Designing a minibinder against a DUF3052 protein

An arginine on a helix of the target, a DUF3052 domain-containing protein from Actinomycetota, lies at the centre of this site, between the helix's other side chains and a neighbouring β-strand. All structures here are models, and every effect on binding is computed from them rather than measured.

Target: MPDEPDAPSENAAGEKPADNPLHKKLGMRPGASGLVIAPPADDDNPLLPLPESFSVLAGFEDLGSAEGPFDYIHVFARDRGELAELFSQLRDKLAPSGSLWISWIKMSADRRSGGIGGDINENIIRRIALTNAMVDVKIAALDRTWSALKVVRRKH

Starting 65-residue binder: QEEEEEEYYYYVLIMYDENGEQLTATEGFKSYEDAYEHGEENRELYKEFFGSDDITYKIERRRRQ

A model of the two together, with the target as the first chain:
Amino acid sequence: MPDEPDAPSENAAGEKPADNPLHKKLGMRPGASGLVIAPPADDDNPLLPLPESFSVLAGFEDLGSAEGPFDYIHVFARDRGELAELFSQLRDKLAPSGSLWISWIKMSADRRSGGIGGDINENIIRRIALTNAMVDVKIAALDRTWSALKVVRRKH
Amino acid sequence: QEEEEEEYYYYVLIMYDENGEQLTATEGFKSYEDAYEHGEENRELYKEFFGSDDITYKIERRRRQ
Repeated sequence: MPDEPDAPSENAAGEKPADNPLHKKLGMRPGASGLVIAPPADDDNPLLPLPESFSVLAGFEDLGSAEGPFDYIHVFARDRGELAELFSQLRDKLAPSGSLWISWIKMSADRRSGGIGGDINENIIRRIALTNAMVDVKIAALDRTWSALKVVRRKH
Repeated sequence: QEEEEEEYYYYVLIMYDENGEQLTATEGFKSYEDAYEHGEENRELYKEFFGSDDITYKIERRRRQ
């Protein structure tokens, strides 16, 4: 029986082939330079396991020191003022053809936590993106809690 | 559930200006109704940022690859 190969890599943990249907839908490719910002706790993070070339910031305070450019940035947004204030930094850290995904808590999930009329939703994210010369091109559900909007640089 | 339907088909909202030129296309809606609602909710926003006098749109179903 074939043993674990002579060079037992991180295949079981860190370099698992990207067979994840969600990663495919989002364009999270192994080897791409990726940044994930403010994700939920690991047990609730729909993006895990991340490609090894991706890094994580627990919040926005370290964004300024994150070295770009990134092919892929994914932000879990909870506050529209914070997102609006930092959006241009996110845009400027994208590679020329890079993709920015912004996630928000779905209305159905938010109804139980009492926040949907509050601070951030799809329409707010779309307006912030357009204000920063980016336009939405794709929407996706990540899980029962989070939806995501993909934005790219606007061509005019 | 809904994830399984999304895996087979999705809807694309394609928005046009008053001259019939395509302004943008957003893919990945789970249903016709979701795309329609987003088109209606955001018509004025798109008019503002694209400088268009009138917005029309189409909703197309596409098979996921």

The arginine is target R126. The binder's second helix lies along target E122 to T131, while its second strand pairs with target V135 to I139. Every swap is in the binder, and each mutant is compared with the parent, the best design so far.

1. H38E, E41Y and E48Y replace helix residues that hydrogen-bond to target E122, hydrogen-bond to N123 and form a salt bridge with R127, respectively. The mutant is predicted to be severely damaging. No reliable binding mode emerges, though putting an acid opposite E122 and removing one opposite R127 are plausible liabilities.

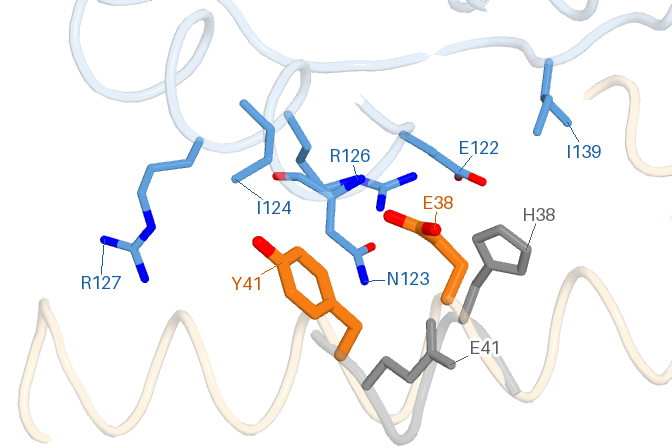
H38E and E41Y on the parent's pose near target E122, N123 and R126, with old side chains gray, new ones orange and target residues blue. Throughout, dashed lines are the polar contacts of just the one model drawn; the text follows the consensus of the predictions, so the two can differ.

2. E27S shortens a strand residue whose backbone pairs with target V137 and I139 and whose side chain rests against K138. Predicted binding is weaker. The pairing survives, but the K138 contact goes, which may explain the drop in this parent.

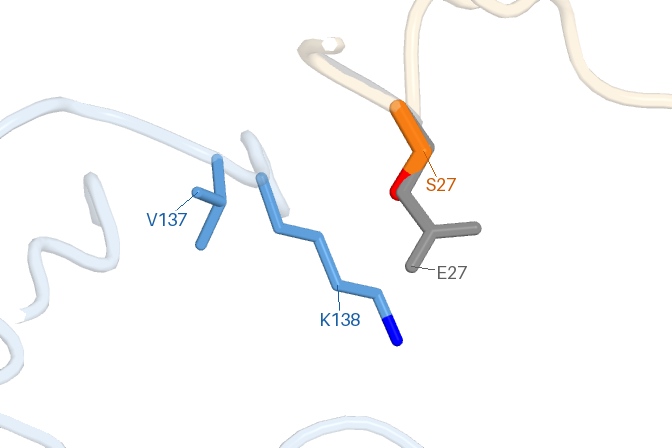
E27S beside target V137 and K138.

3. N42Y, L45N and E48R alter the helix where N42 hydrogen-bonds to target N123 and R126, L45 lies against R126, R127 and L130, and E48 pairs with R127. The mutant scores far below the parent. Its placement is uncertain; lost hydrophobic cover and an arginine facing R127 could both contribute.

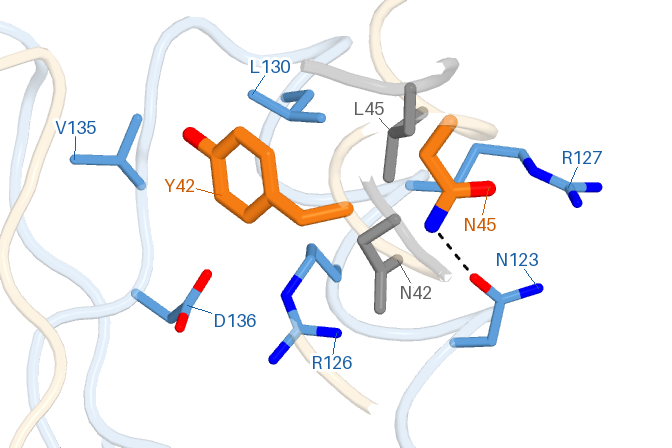
L45N and N42Y among target N123, R126, R127 and L130.

4. E7R reverses a charge in the first helix, where E7 has no lasting target contact. The swap is predicted to be neutral. The arginine finds no partner either, so the parent stays.

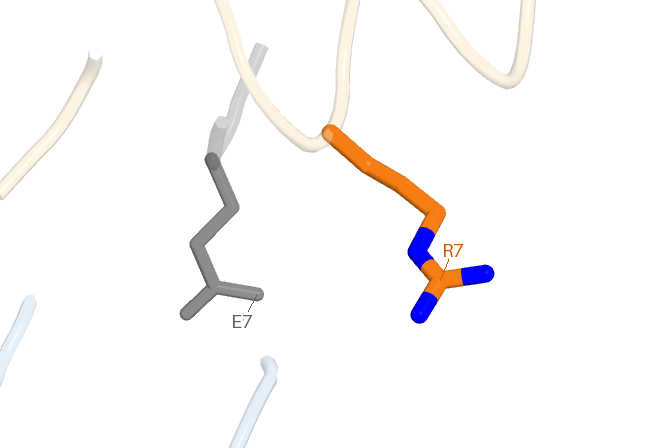
E7R, with the old binder laid onto the new pose and no target residue close enough to draw.

5. E27H, E41Y and E48F put rings in place of the glutamates touching target K138, N123 and R127. Together they are expected to hurt. Y41 reaches N123 and the strands stay paired, but the K138 contact and R127 salt bridge disappear. Binder N42 also loses its bond to N123, and Y46 loosens from R126 and D136, so the cost may be widely shared.

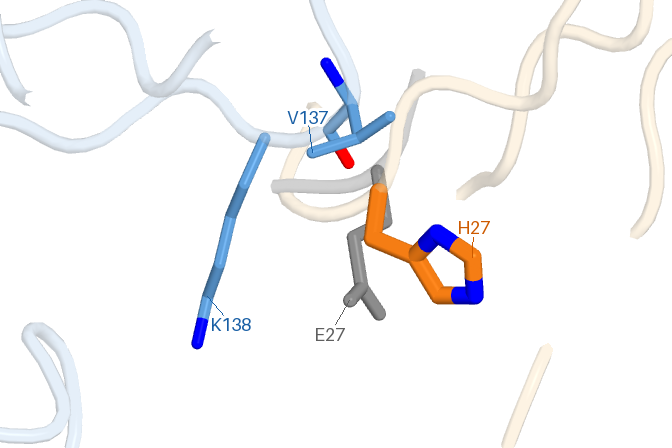
E27H beside target V137 and K138.

6. E27Y places an aromatic ring where the glutamate meets target K138. This mutant scores below the parent. The backbone bonds hold, but tyrosine misses K138, and binder N42 lets go of N123. Bulk alone does not seem to replace a flexible acid beside the lysine.

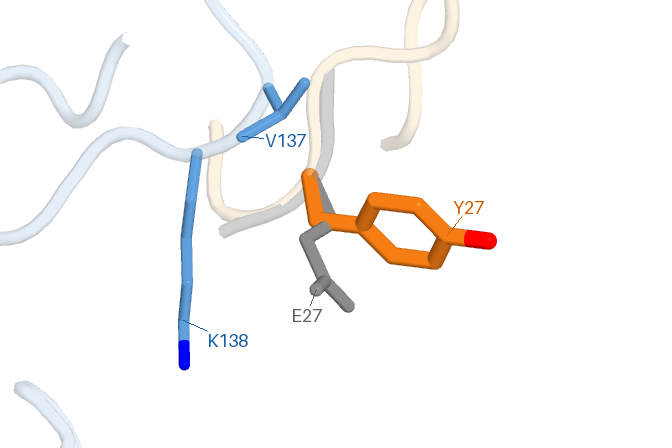
E27Y beside target V137 and K138.

7. E6A trims a first-helix glutamate with no persistent contact. It is predicted to be tolerated, without gain. Alanine likewise stays off the interface, and the swap is not kept.

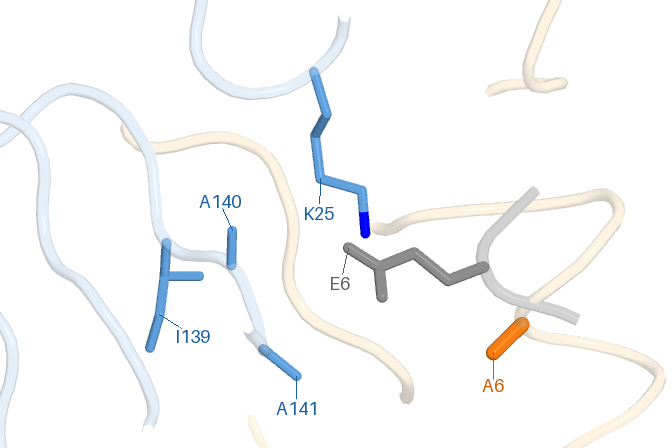
E6A with target K25, I139, A140 and A141.

8. N42H, E48P and F49N replace the partners of target N123 and R126, of R127, and of L130 and T131. Predicted binding is much weaker. H42 still bonds to R126, and N49 touches L130 and gains a backbone hydrogen bond to R154, but the N123 bond, salt bridge and T131 contact are lost, as is binder Y46's packing against R126. Proline may also distort the helix.

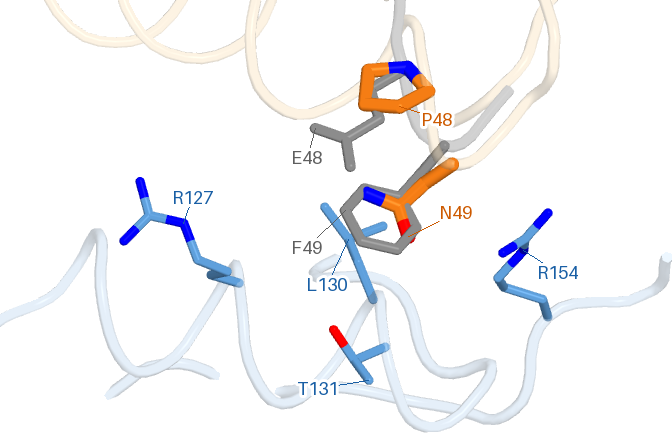
F49N and E48P near target R127, L130, T131 and R154.

9. E6R, E27M, E41D and E48N change one non-contacting glutamate and those facing target K138, N123 and R127. The set is predicted to be deleterious. Methionine preserves the K138 contact, but D41 and N48 engage nothing, perhaps being too short. Binder H38 shifts from E122 to R126, and T26 from K138 to I139.

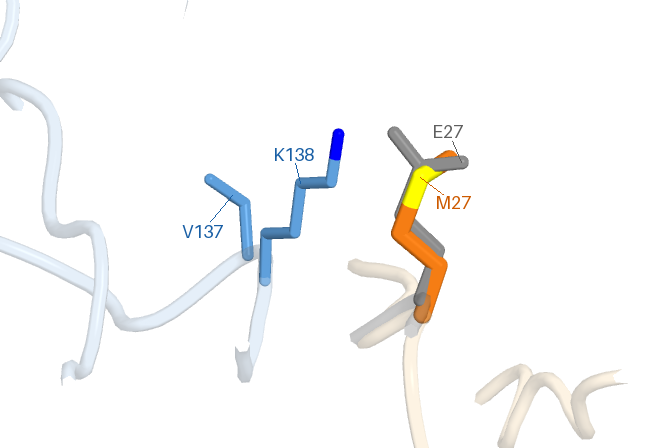
E27M beside target V137 and K138.

10. N42V removes the amide that hydrogen-bonds to target N123 and R126. The swap is predicted to be advantageous, and the mutant becomes the parent. Valine simply leans on R126, and binder F50 gains contact with L130, although H38 packs less against E122 and Y46 loses its bond to D136. A small nonpolar group may suit the arginine's aliphatic stem and cost less to bury than an amide.

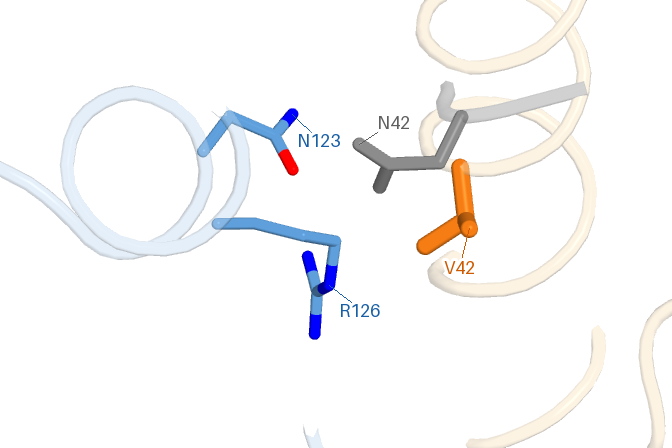
N42V beside target N123 and R126.

11. H38S, E41F and F49I change a histidine bonded to target E122, a glutamate now only grazing N123, and a phenylalanine covering L130 and T131. The mutant scores above the parent, and all three carry forward. S38 hydrogen-bonds to R126, F41 lies against N123, and I49 keeps L130, while V42 eases off R126 and binder K30 sits near the like-charged target K106. The new bond and ring contact may help, but no swap is isolated.

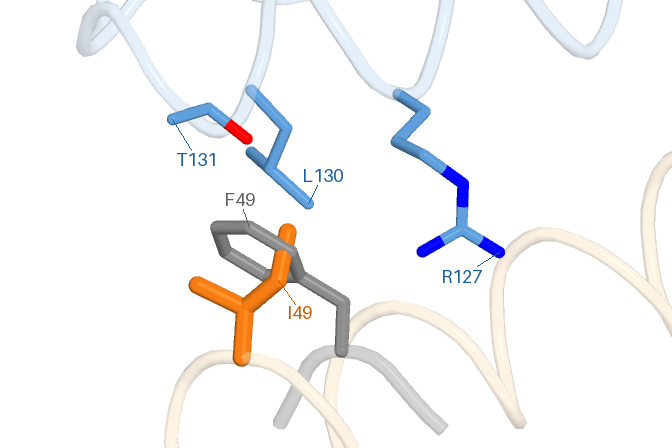
F49I near target R127, L130 and T131.

12. Q22E, F29I, D34K and F50M alter two non-contacting residues, Q22 and D34, and the phenylalanines against target I139 and against L130 and R154. Predicted binding is stronger, making this the new parent. K34 forms a salt bridge with E122, I29 retains I139, M50 retains only R154, and E22 stays free. Turning an acid into a base near E122 is an attractive explanation, though the swaps share the credit.

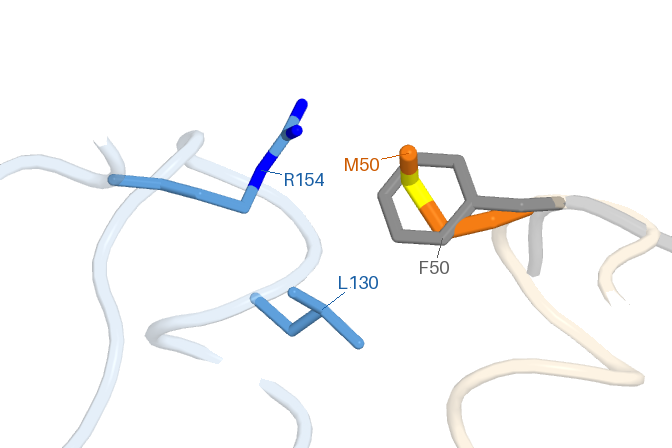
F50M near target L130 and R154.

13. T24G, E27W, V42Q and I49V span both elements: T24 touches target V135 and bonds to the D136 backbone, E27 meets K138, V42 skims R126, and I49 covers L130. The combination is expected to hurt badly. Q42 and V49 contact R126 and L130, but G24 touches nothing, W27 keeps only backbone bonds, and the salt bridge from binder K34 to E122 breaks. Glycine may also weaken the strand.

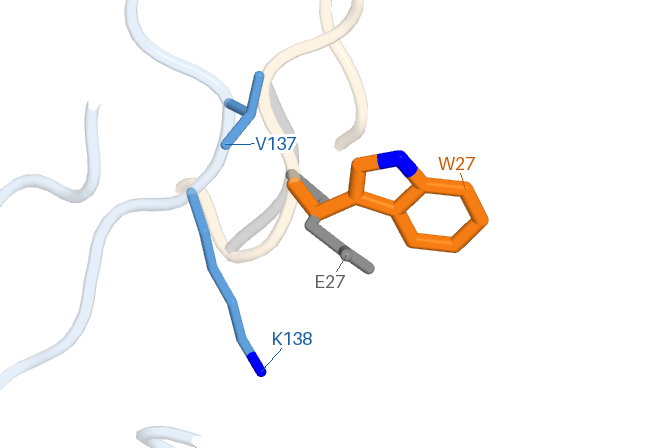
E27W beside target V137 and K138.

14. F41Y, L45K and I49V change the nonpolar residues over target N123, over R126, R127 and L130, and over L130. The mutant scores far below the parent. The binder adopts another pose, with Y41 and K45 disengaged and V49 just brushing V137. A lysine facing two arginines is the likeliest cause, although it is not tested alone.

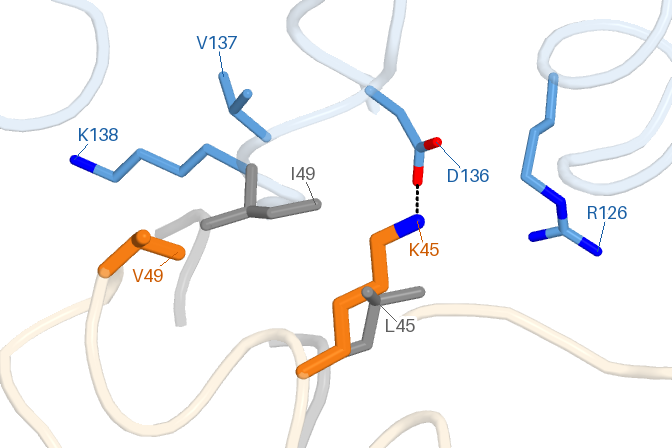
L45K and I49V with target R126, D136, V137 and K138, the old binder laid onto the new pose.

15. Y8L replaces a first-helix tyrosine that makes no regular target contact. Predicted binding is essentially unchanged. Leucine makes none either, and the parent stands.

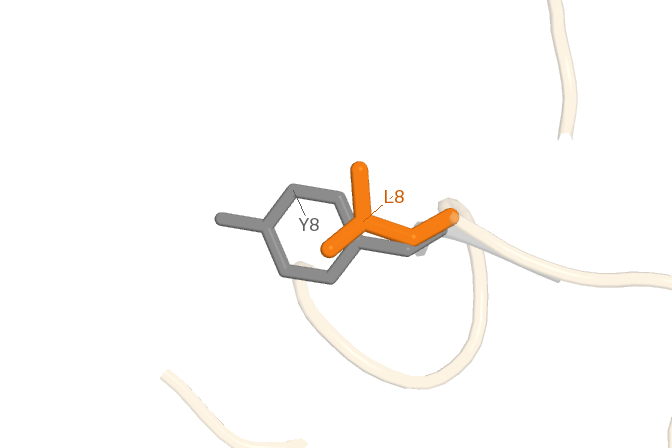
Y8L, with no target residue near enough to draw.

16. E27S again shortens the side chain against target K138, now in the current parent. It is predicted to be neutral and is not adopted. As in mutant 2, the pairing holds and the K138 contact goes, so the contacts do not explain the different outcomes; the remodelled interface may depend less on this side chain.

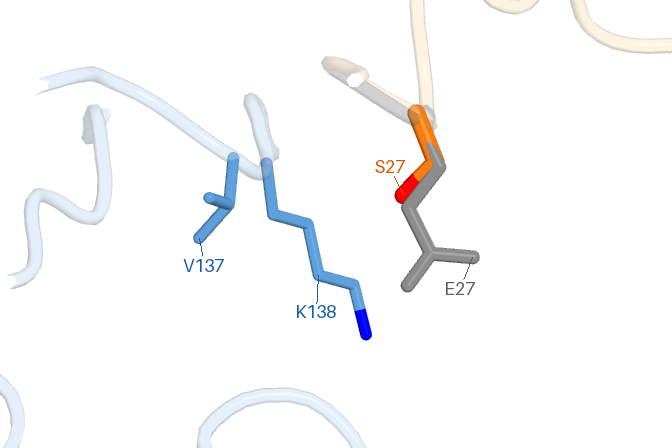
E27S with target V137 and K138.

17. E22S, I29V and Y46T shrink a free loop residue, the partner of target I139, and a tyrosine now resting against L130. The set is predicted to be strongly deleterious. The model cannot settle on a complex, so one can only suspect that the smaller side chains underfill the interface or the binder's core.

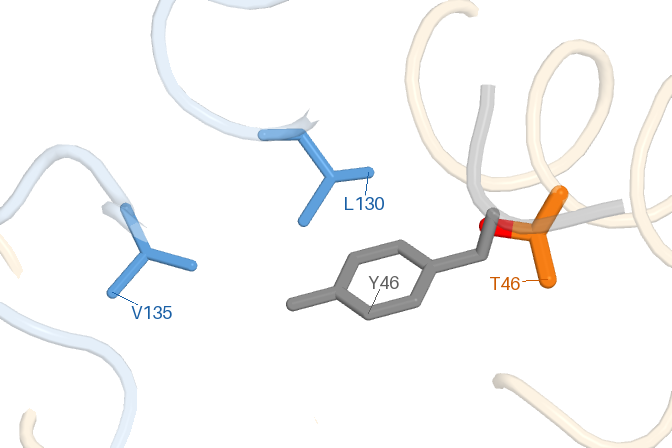
Y46T on the parent's pose, near target L130 and V135.

18. K30D, K34Q and F41L replace a currently non-contacting loop lysine, the lysine paired with target E122, and the ring against N123. They are expected to hurt, and the parent stays. D30 is free and L41 still touches N123, but Q34 only skims E122 and I139, and binder L45 slips off L130. Losing the salt bridge is a plausible part of the cost.

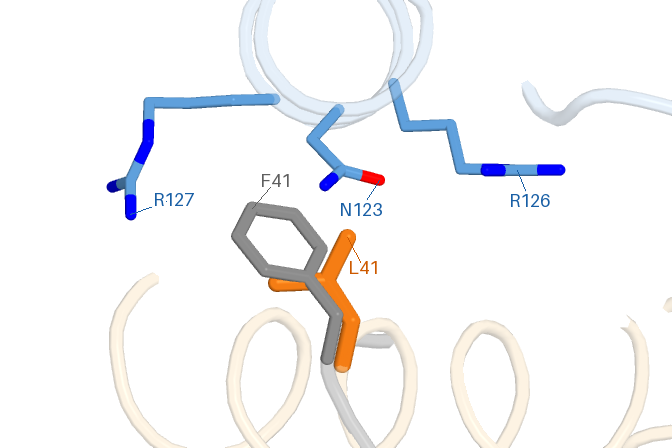
F41L near target N123, R126 and R127.

The best design is mutant 12, which carries Q22E, F29I, D34K, H38S, E41F, N42V, F49I and F50M. It scores far above the start, with a confidently predicted interface.

Final sequence: QEEEEEEYYYYVLIMYDENGEELTATEGIKSYEKAYESGEFVRELYKEIMGSDDITYKIERRRRQ

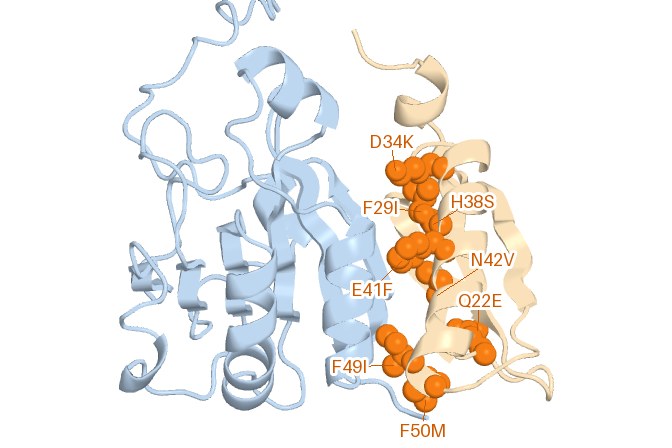
The final complex, with the target pale blue, the binder pale orange and side chains that differ from the start as orange spheres.

The predictions favor a binder that pairs with the target strand and covers the adjacent helix. On the binder's strand, that means threonines at 24 and 26 engaging target V135 to K138, backbone bonds from 27 to V137 and I139, and a hydrophobe at 29 against I139. No replacement tried for E27 improves on it, though serine is tolerated in the final design.

On the binder's helix, they favor a base at 34 for target E122, an acid at 48 for R127, and a small hydrogen-bonding group at 38 for R126. Between and beyond these the face is largely nonpolar: F41 over N123, a valine at 42, L45 across R126, R127 and L130, Y46 and I49 on L130, and M50 against R154. Only the valine's benefit is isolated; the other preferences are inferred from combined swaps and contacts. The predictions argue against like charges facing E122 or the arginines, polar residues at 45, shrinking Y46, proline in the helix and glycine in the strand, while single swaps at 6, 7 and 8 make little difference.